A minibinder against a streptavidin-like protein

The surface the binder covers on the streptavidin-V2-like protein of Saccostrea cucullata spans a set of strands bearing both polar and aromatic side chains, the loops between them, and a greasy segment at the N terminus. The starting binder, 83 residues long, meets it mainly with three strands and a loop.

Target sequence: MAFVLKKTTFVLDGLNFRSHLSDHDSKMCSSSCRSSHDEQCALAGVWRNQLQSEMKLSCKNGTLSGHYYSAVGNAEKEYDLIGRYVQVNTTEYIVGWSVAYKNEFRNARSVASWTGVYYAAHDNIKTHWILASYVDPDNYQKTFNTNQDQFQKVVDLPCTPDVVG

Starting binder: DADWVESKKARARPLDDDDDDDEYDAFVALWYDDDDDTYLAEVYVFDPDAPGQNFIDSATFEVDPEDLDDSFEFGGWYFELLD

Modelled complex:
Amino acid sequence: MAFVLKKTTFVLDGLNFRSHLSDHDSKMCSSSCRSSHDEQCALAGVWRNQLQSEMKLSCKNGTLSGHYYSAVGNAEKEYDLIGRYVQVNTTEYIVGWSVAYKNEFRNARSVASWTGVYYAAHDNIKTHWILASYVDPDNYQKTFNTNQDQFQKVVDLPCTPDVVG
Amino acid sequence: DADWVESKKARARPLDDDDDDDEYDAFVALWYDDDDDTYLAEVYVFDPDAPGQNFIDSATFEVDPEDLDDSFEFGGWYFELLD
């Protein structure tokens, strides 16, 4: 039997928190001490899907931004990500984002868009995606492909004080 | 809808082989659909020069997980699972 039903948490080493400051305790960084870059949204952080592609998300004022990292391929694999979200209750979100597969190294003439739901009880984002690719107009019926992706959060990041903005 | 269970890396090559080239990186994802109480295998054959969802080929099919052993054939491809 080649598959083992075993779930692994991927944990990066290097978790580090530091008390600072000798004299005056300023404030808490409670709202900014979640992931490396972020604001106070459960969507912020690093996520990995069933194909081991990763994305880094930041969330602010209904806008998702960040980077998408393809698990395969030979060239530089980072692509810009932009999208939107809406909170549907205290802990859960409906989300959507797109990645154009063009960076300074490649242009795959395609855009993928995901739509999905963050479920707090599972700490995952369940999505479906659509890829639009340029094809010769004689084959324009083959423009789209679609399937599901499931993202789980990668647990790893140290708290950083931040919030200049 | 189905829930992701597990994925494994694989190598894929065409069944009508000319043996010259022609292994590609691939993934096999196992999903469980509890509405139907069935498992689905989702296979992807990757283009080494294209990112993300730009697969050479992909398919989803109902499977008995025990049949996803060290290797299997589907859709004109031979897949060899990696640990």

All structures and outcomes here are computed predictions, and none has been tested experimentally. Each variant is made from the incumbent, the best design so far, and compared with it.

1. The first swap is L to F at position 30, where the leucine, on the binder's second strand, rests against target F3. The variant's predicted grip is no tighter or looser than before, so the starting design stays. The pose shifts, the new ring finds target F10, and binder E6, K8 and V28 leave target F3. Contacts gained elsewhere may offset those losses.

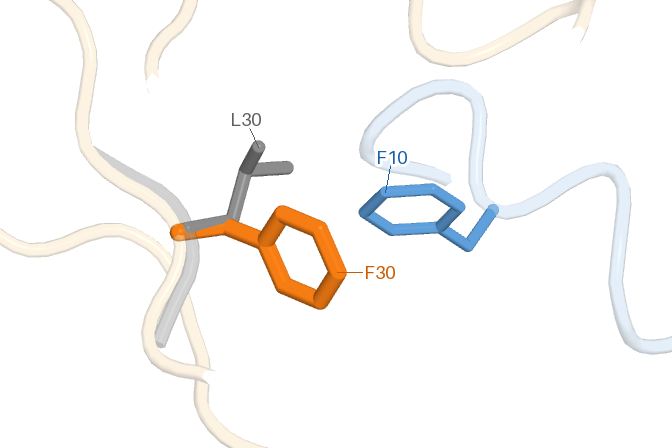
L to F at position 30, with the old binder laid onto the new pose, the old side chain in gray, the new one in orange and target F10 in blue. The close-ups each come from a single predicted structure, whose polar contacts are dashed; the text counts only contacts that most of the models share.

2. Next is L to Q at position 68, a loop leucine that also touches target F3. The predicted effect on binding is neutral, and the swap is dropped. In a shifted pose the glutamine lies against target K6 and K7, which suggests that this end of the target can be held in more than one way.

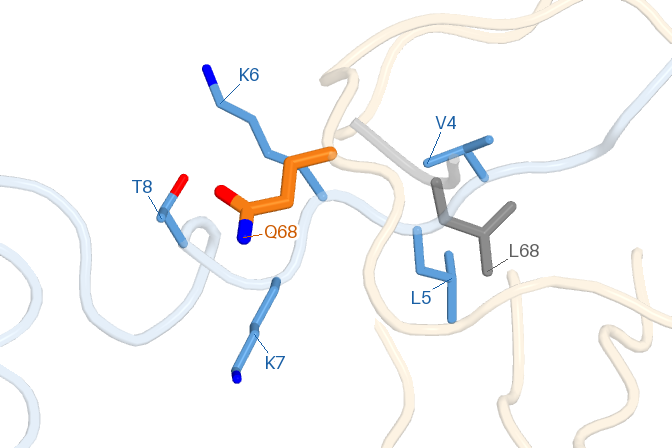
L to Q at position 68 beside target V4 through T8, with the old binder laid onto the new pose.

3. This variant pairs W to Q at position 4 with E to L at position 6, both on the first strand. The tryptophan covers target N49, Q50, Q150 and Q152, while the glutamate touches target F3 and hydrogen-bonds to the backbone of target V4. With both in place, the binder is predicted to underperform the incumbent, and neither is kept. No reliable pose emerges. Losing the broad indole is a plausible cause, but the swaps cannot be separated.

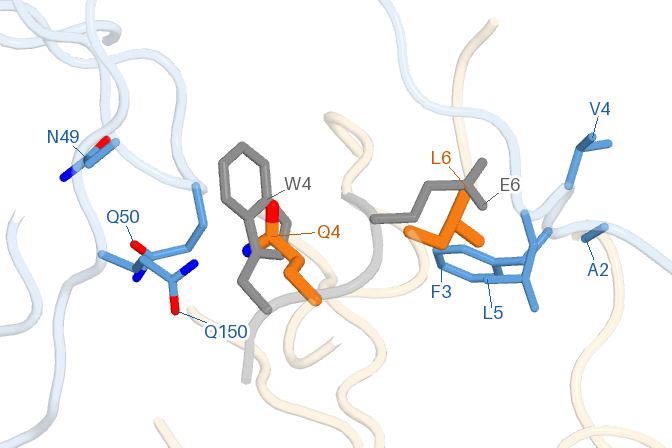
W to Q at position 4 and E to L at position 6, laid onto the earlier pose near target F3, V4, N49, Q50 and Q150.

4. L to I at position 68 puts a beta-branched isomer where the leucine meets target F3. The change seems to do nothing for predicted binding, so leucine remains. Isoleucine makes no lasting contact with the target, implying that this bit of packing is dispensable.

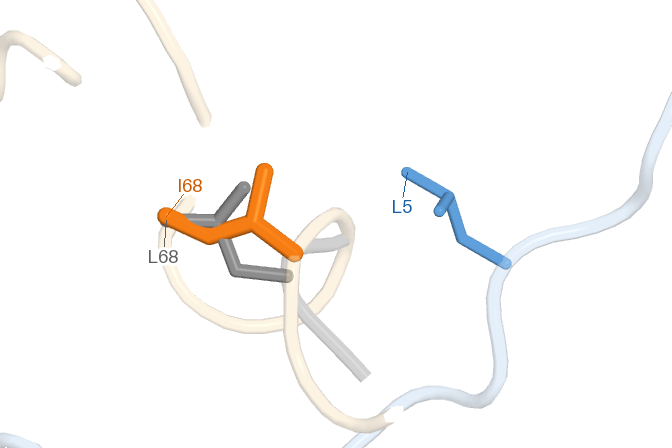
L to I at position 68 near target L5, with the old binder laid onto the new pose.

5. L to M at position 68 tries a longer, more flexible side chain at the same contact with target F3. The prediction calls binding unchanged, and the incumbent stands. Methionine keeps the contact, while a backbone hydrogen bond between binder P48 and target N74 goes. The position looks tolerant of both shape and polarity.

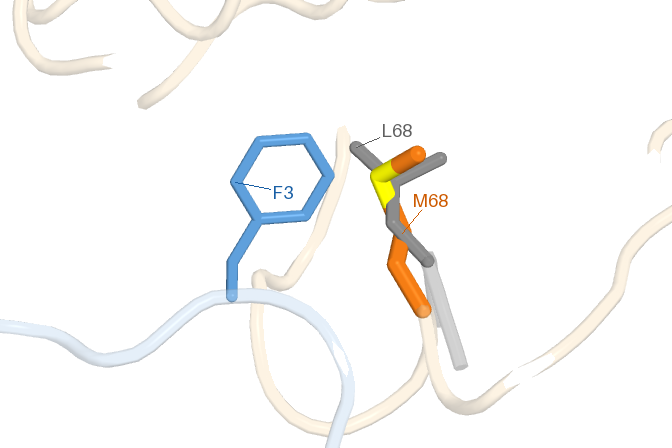
L to M at position 68, with target F3.

6. Two acids go together: D to T at position 1 and D to N at position 49. The first grazes target K126 and Q148, and the second hydrogen-bonds through its backbone to target R106. The modelled grip is about the same, and neither swap is kept. Threonine finds no steady partner, and asparagine preserves the backbone bond, so neither charge appears essential.

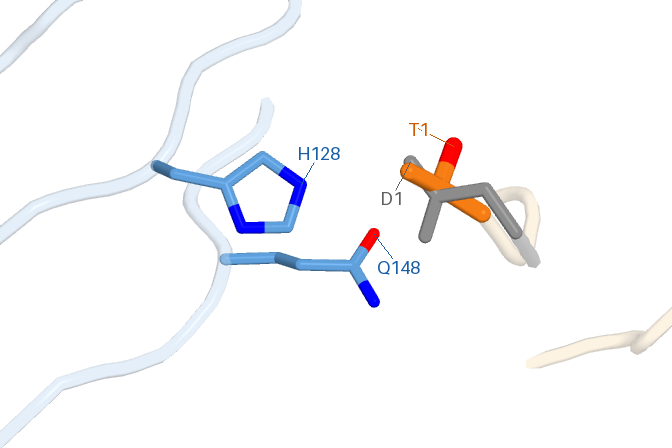
D to T at position 1 near target H128 and Q148, with the old binder laid onto the new pose.

7. K to A at position 8 trims a first-strand lysine lying against target F3. The computed effect on binding is neutral, so lysine stays. Alanine only brushes target Q52, and binder V28 lets go of target F3. New contacts, including a hydrogen bond from binder D3 to target Q150, may compensate.

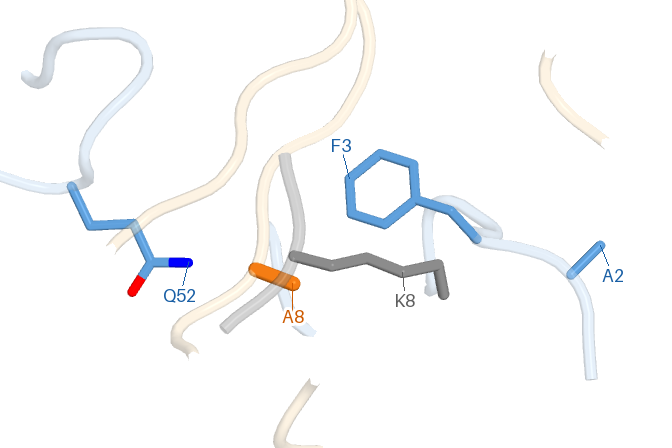
K to A at position 8, with target A2, F3 and Q52.

8. V to L at position 28 enlarges a second-strand neighbour of target F3. With leucine in place, the binder is predicted to match the incumbent, which stays. The pose shifts, the leucine has no settled contact, and binder E6, K8 and L30 all part from target F3. That cluster seems exchangeable for other contacts in this design.

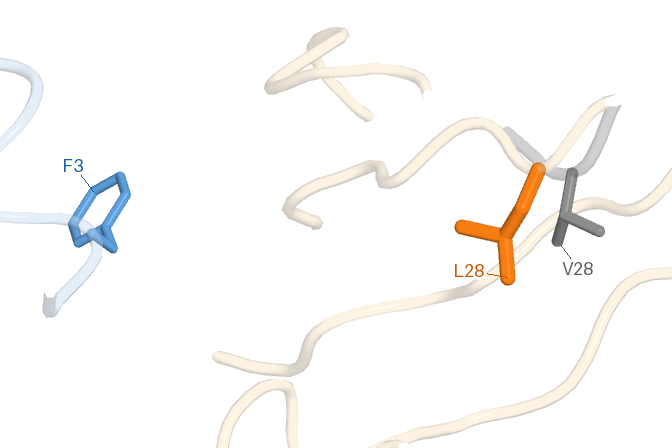
V to L at position 28, with target F3.

9. Q to D at position 53 alters a loop residue that hydrogen-bonds to target Y101 and lies against target W114, W129 and L131. The change seems to help predicted binding, and this variant becomes the incumbent. In a shifted pose, aspartate hydrogen-bonds to target N49, S53 and Y68 and touches target L51, while binder N54 trades its bond to target S110 for one to target N145. A short carboxylate suits a cluster of amide and hydroxyl donors, probably enough to outweigh the like charge of target D149 nearby.

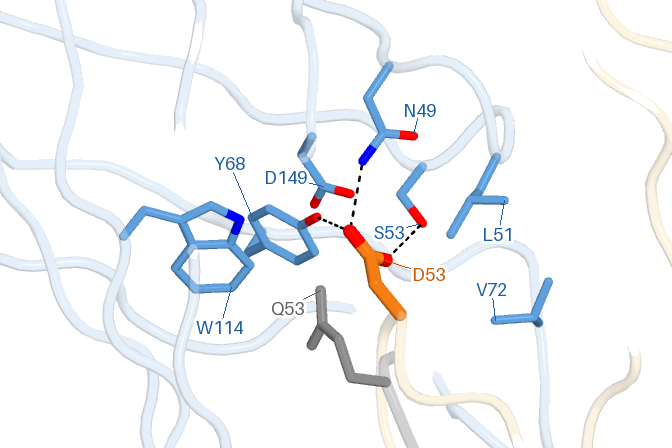
Q to D at position 53, with target N49, L51, S53, Y68, W114 and D149.

10. F to M at position 27 replaces a second-strand ring that sits on target L51 and Q52. The prediction calls binding greatly improved, and methionine joins the aspartate in the incumbent. It touches the same target residues, while binder K9 gains contact with target Q52 and binder F55 loses a backbone bond to target N145. A flexible chain may fit better than a rigid ring, but the contacts do not explain so large a gain.

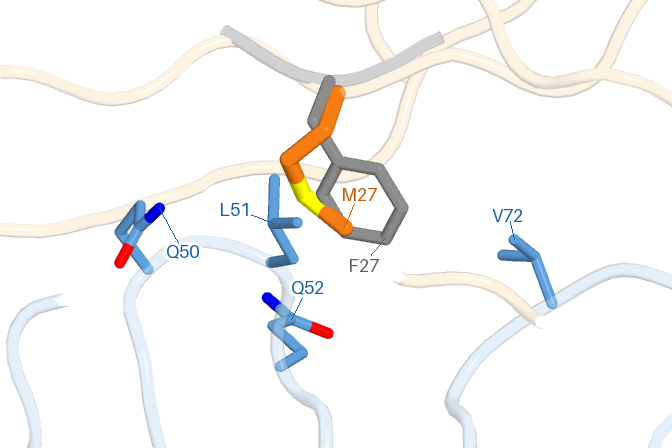
F to M at position 27, with target Q50, L51, Q52 and V72.

11. Here W to F at position 4 comes with S to D at position 58. The tryptophan now spans target R48, N49, Q50, Q150 and Q152, and the serine, on the fourth strand, just reaches target N147. The predicted grip is looser than before, so both swaps are discarded. Phenylalanine gives up target R48 and N49 and the backbone bond to target Q152, while the aspartate stays marginal. The smaller ring is the likelier cause, though the added charge may contribute.

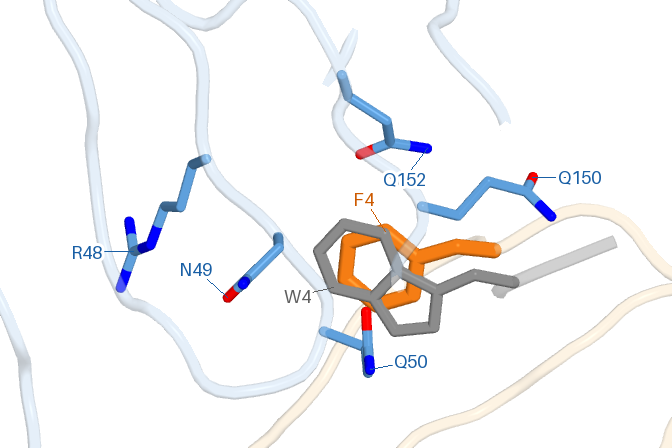
W to F at position 4, with target R48, N49, Q50, Q150 and Q152.

12. K to P at position 8 removes a lysine that now lies against target A2 and F3 and hydrogen-bonds to the backbone of the former. The predicted effect on binding is strongly negative, and lysine is retained. Proline holds no steady contact, and binder W4, V28 and Y39 lose their packing against target Q150, F3 and L5, respectively. Since alanine is tolerated here, albeit in the starting design, the likely trouble is proline itself, which restricts the backbone and lacks an amide hydrogen for strand pairing.

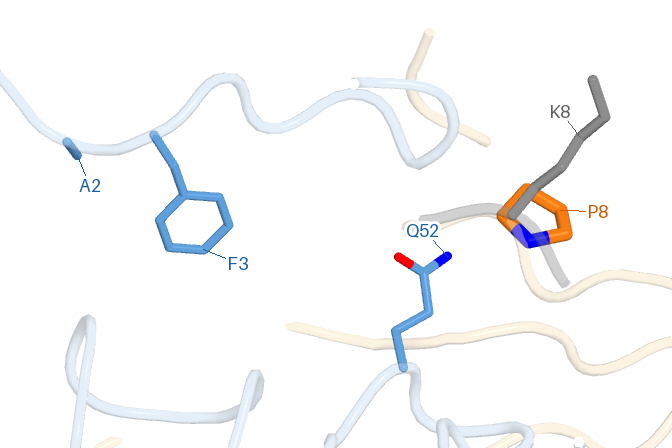
K to P at position 8, with target A2, F3 and Q52.

13. This variant combines E to H at position 6 with A to K at position 50. The glutamate touches target F3, and the loop alanine skims target V72, G73, N74 and R106. With both in place, the binder is predicted to fall far short of the incumbent, and neither is kept. Histidine has no stable partner, lysine meets target A108, and binder K8 and V28 leave target F3 as the pose shifts. A long cation near target R106 could be unwelcome, but either swap may be responsible.

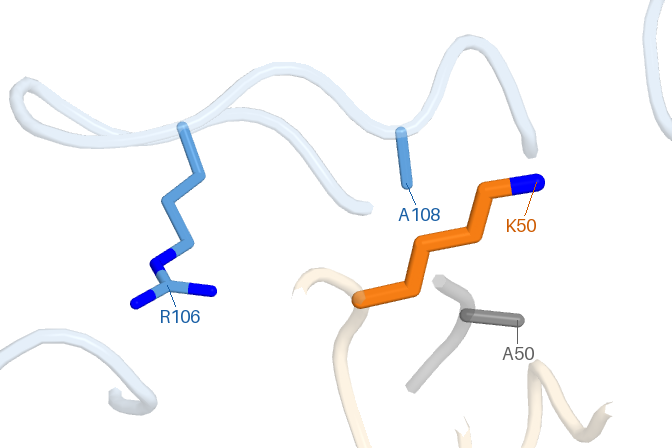
A to K at position 50, with target R106 and A108.

14. Two loop prolines change: P to A at position 48 and P to V at position 51. The first lightly touches target G73 and N74, and the second rests on target Y101 and A108. The pair seems to help predicted binding, and both enter the incumbent. Alanine makes no steady contact, while valine keeps the old partners and adds target R106. Binder A50 also gains a backbone hydrogen bond to that arginine. A less constrained loop may settle more closely, though neither swap can be credited alone.

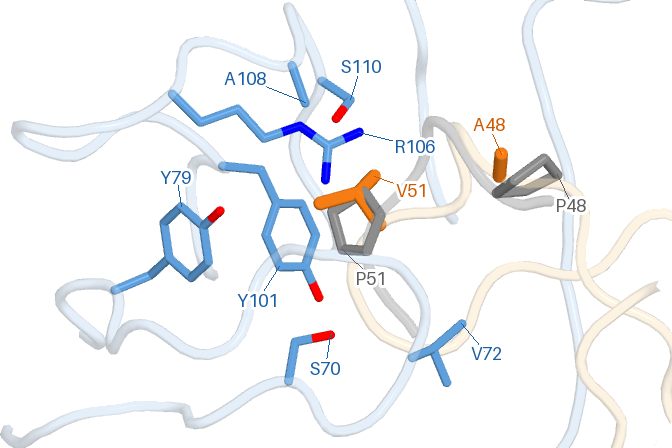
P to A at position 48 and P to V at position 51, with target V72, Y79, Y101, R106 and A108.

15. G to Q at position 52 adds a side chain where the loop backbone hydrogen-bonds to target S70. The prediction calls binding weakened, so glycine stays. Glutamine keeps that bond and lies against target S70 and Y101, but binder D53 loses its packing against target Y68, and the hydrogen bonds from binder A50 and Y44 to target R106 and Q50 disappear. The added bulk probably unseats its neighbours.

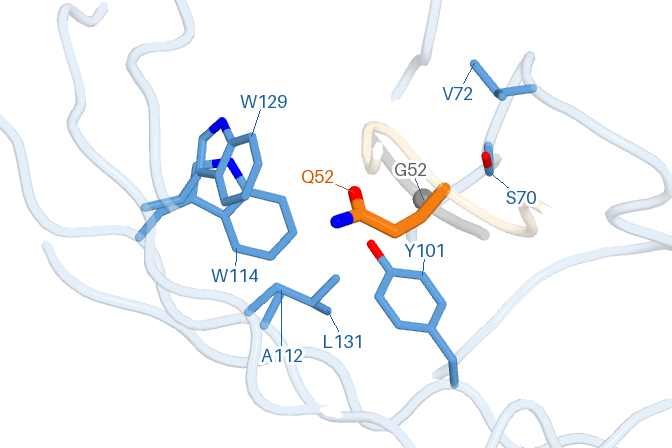
G to Q at position 52, with target S70, Y101, W114, W129 and L131.

16. D to I at position 69 replaces a loop acid in glancing contact with target A2. The modelled grip is neither tighter nor looser, and the incumbent holds. Isoleucine finds no lasting partner, binder K8 and L68 lose hydrogen bonds to target A2, and binder L30 leaves target F3. These particular contacts appear to count for little.

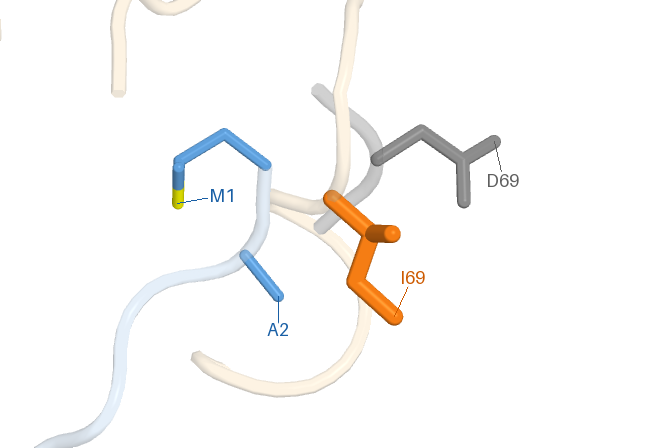
D to I at position 69, with target M1 and A2.

The best design overall is variant 14, which is predicted to bind far better than the start and has a confidently modelled interface. It carries F to M at position 27, P to A at position 48, P to V at position 51 and Q to D at position 53.

Final binder: DADWVESKKARARPLDDDDDDDEYDAMVALWYDDDDDTYLAEVYVFDADAVGDNFIDSATFEVDPEDLDDSFEFGGWYFELLD

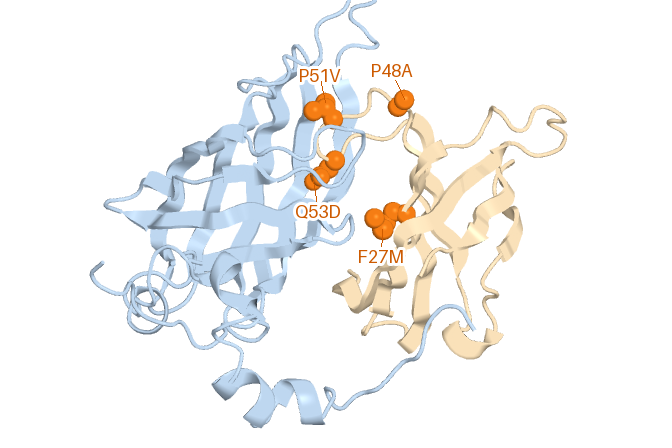
The whole final complex, with the target in pale blue, the binder in pale orange and the side chains that differ from the start as orange spheres.

For this target, the predictions favor a binder loop that offers aspartate at position 53 to the donors of target N49, S53 and Y68, with glycine at 52 and, as a pair, alanine at 48 and valine at 51. On the binder's strands they favor a flexible, hydrophobic methionine at 27 against target L51 and Q52, and probably a broad tryptophan at 4, although that position only changes alongside another. Binder positions 28, 30, 68 and 69, near the target's N terminus, accept the swaps tried without benefit. The predictions argue against proline in the strand at position 8, glutamine's bulk at 52, the paired swaps that remove the tryptophan at 4, and histidine at 6 combined with lysine at 50.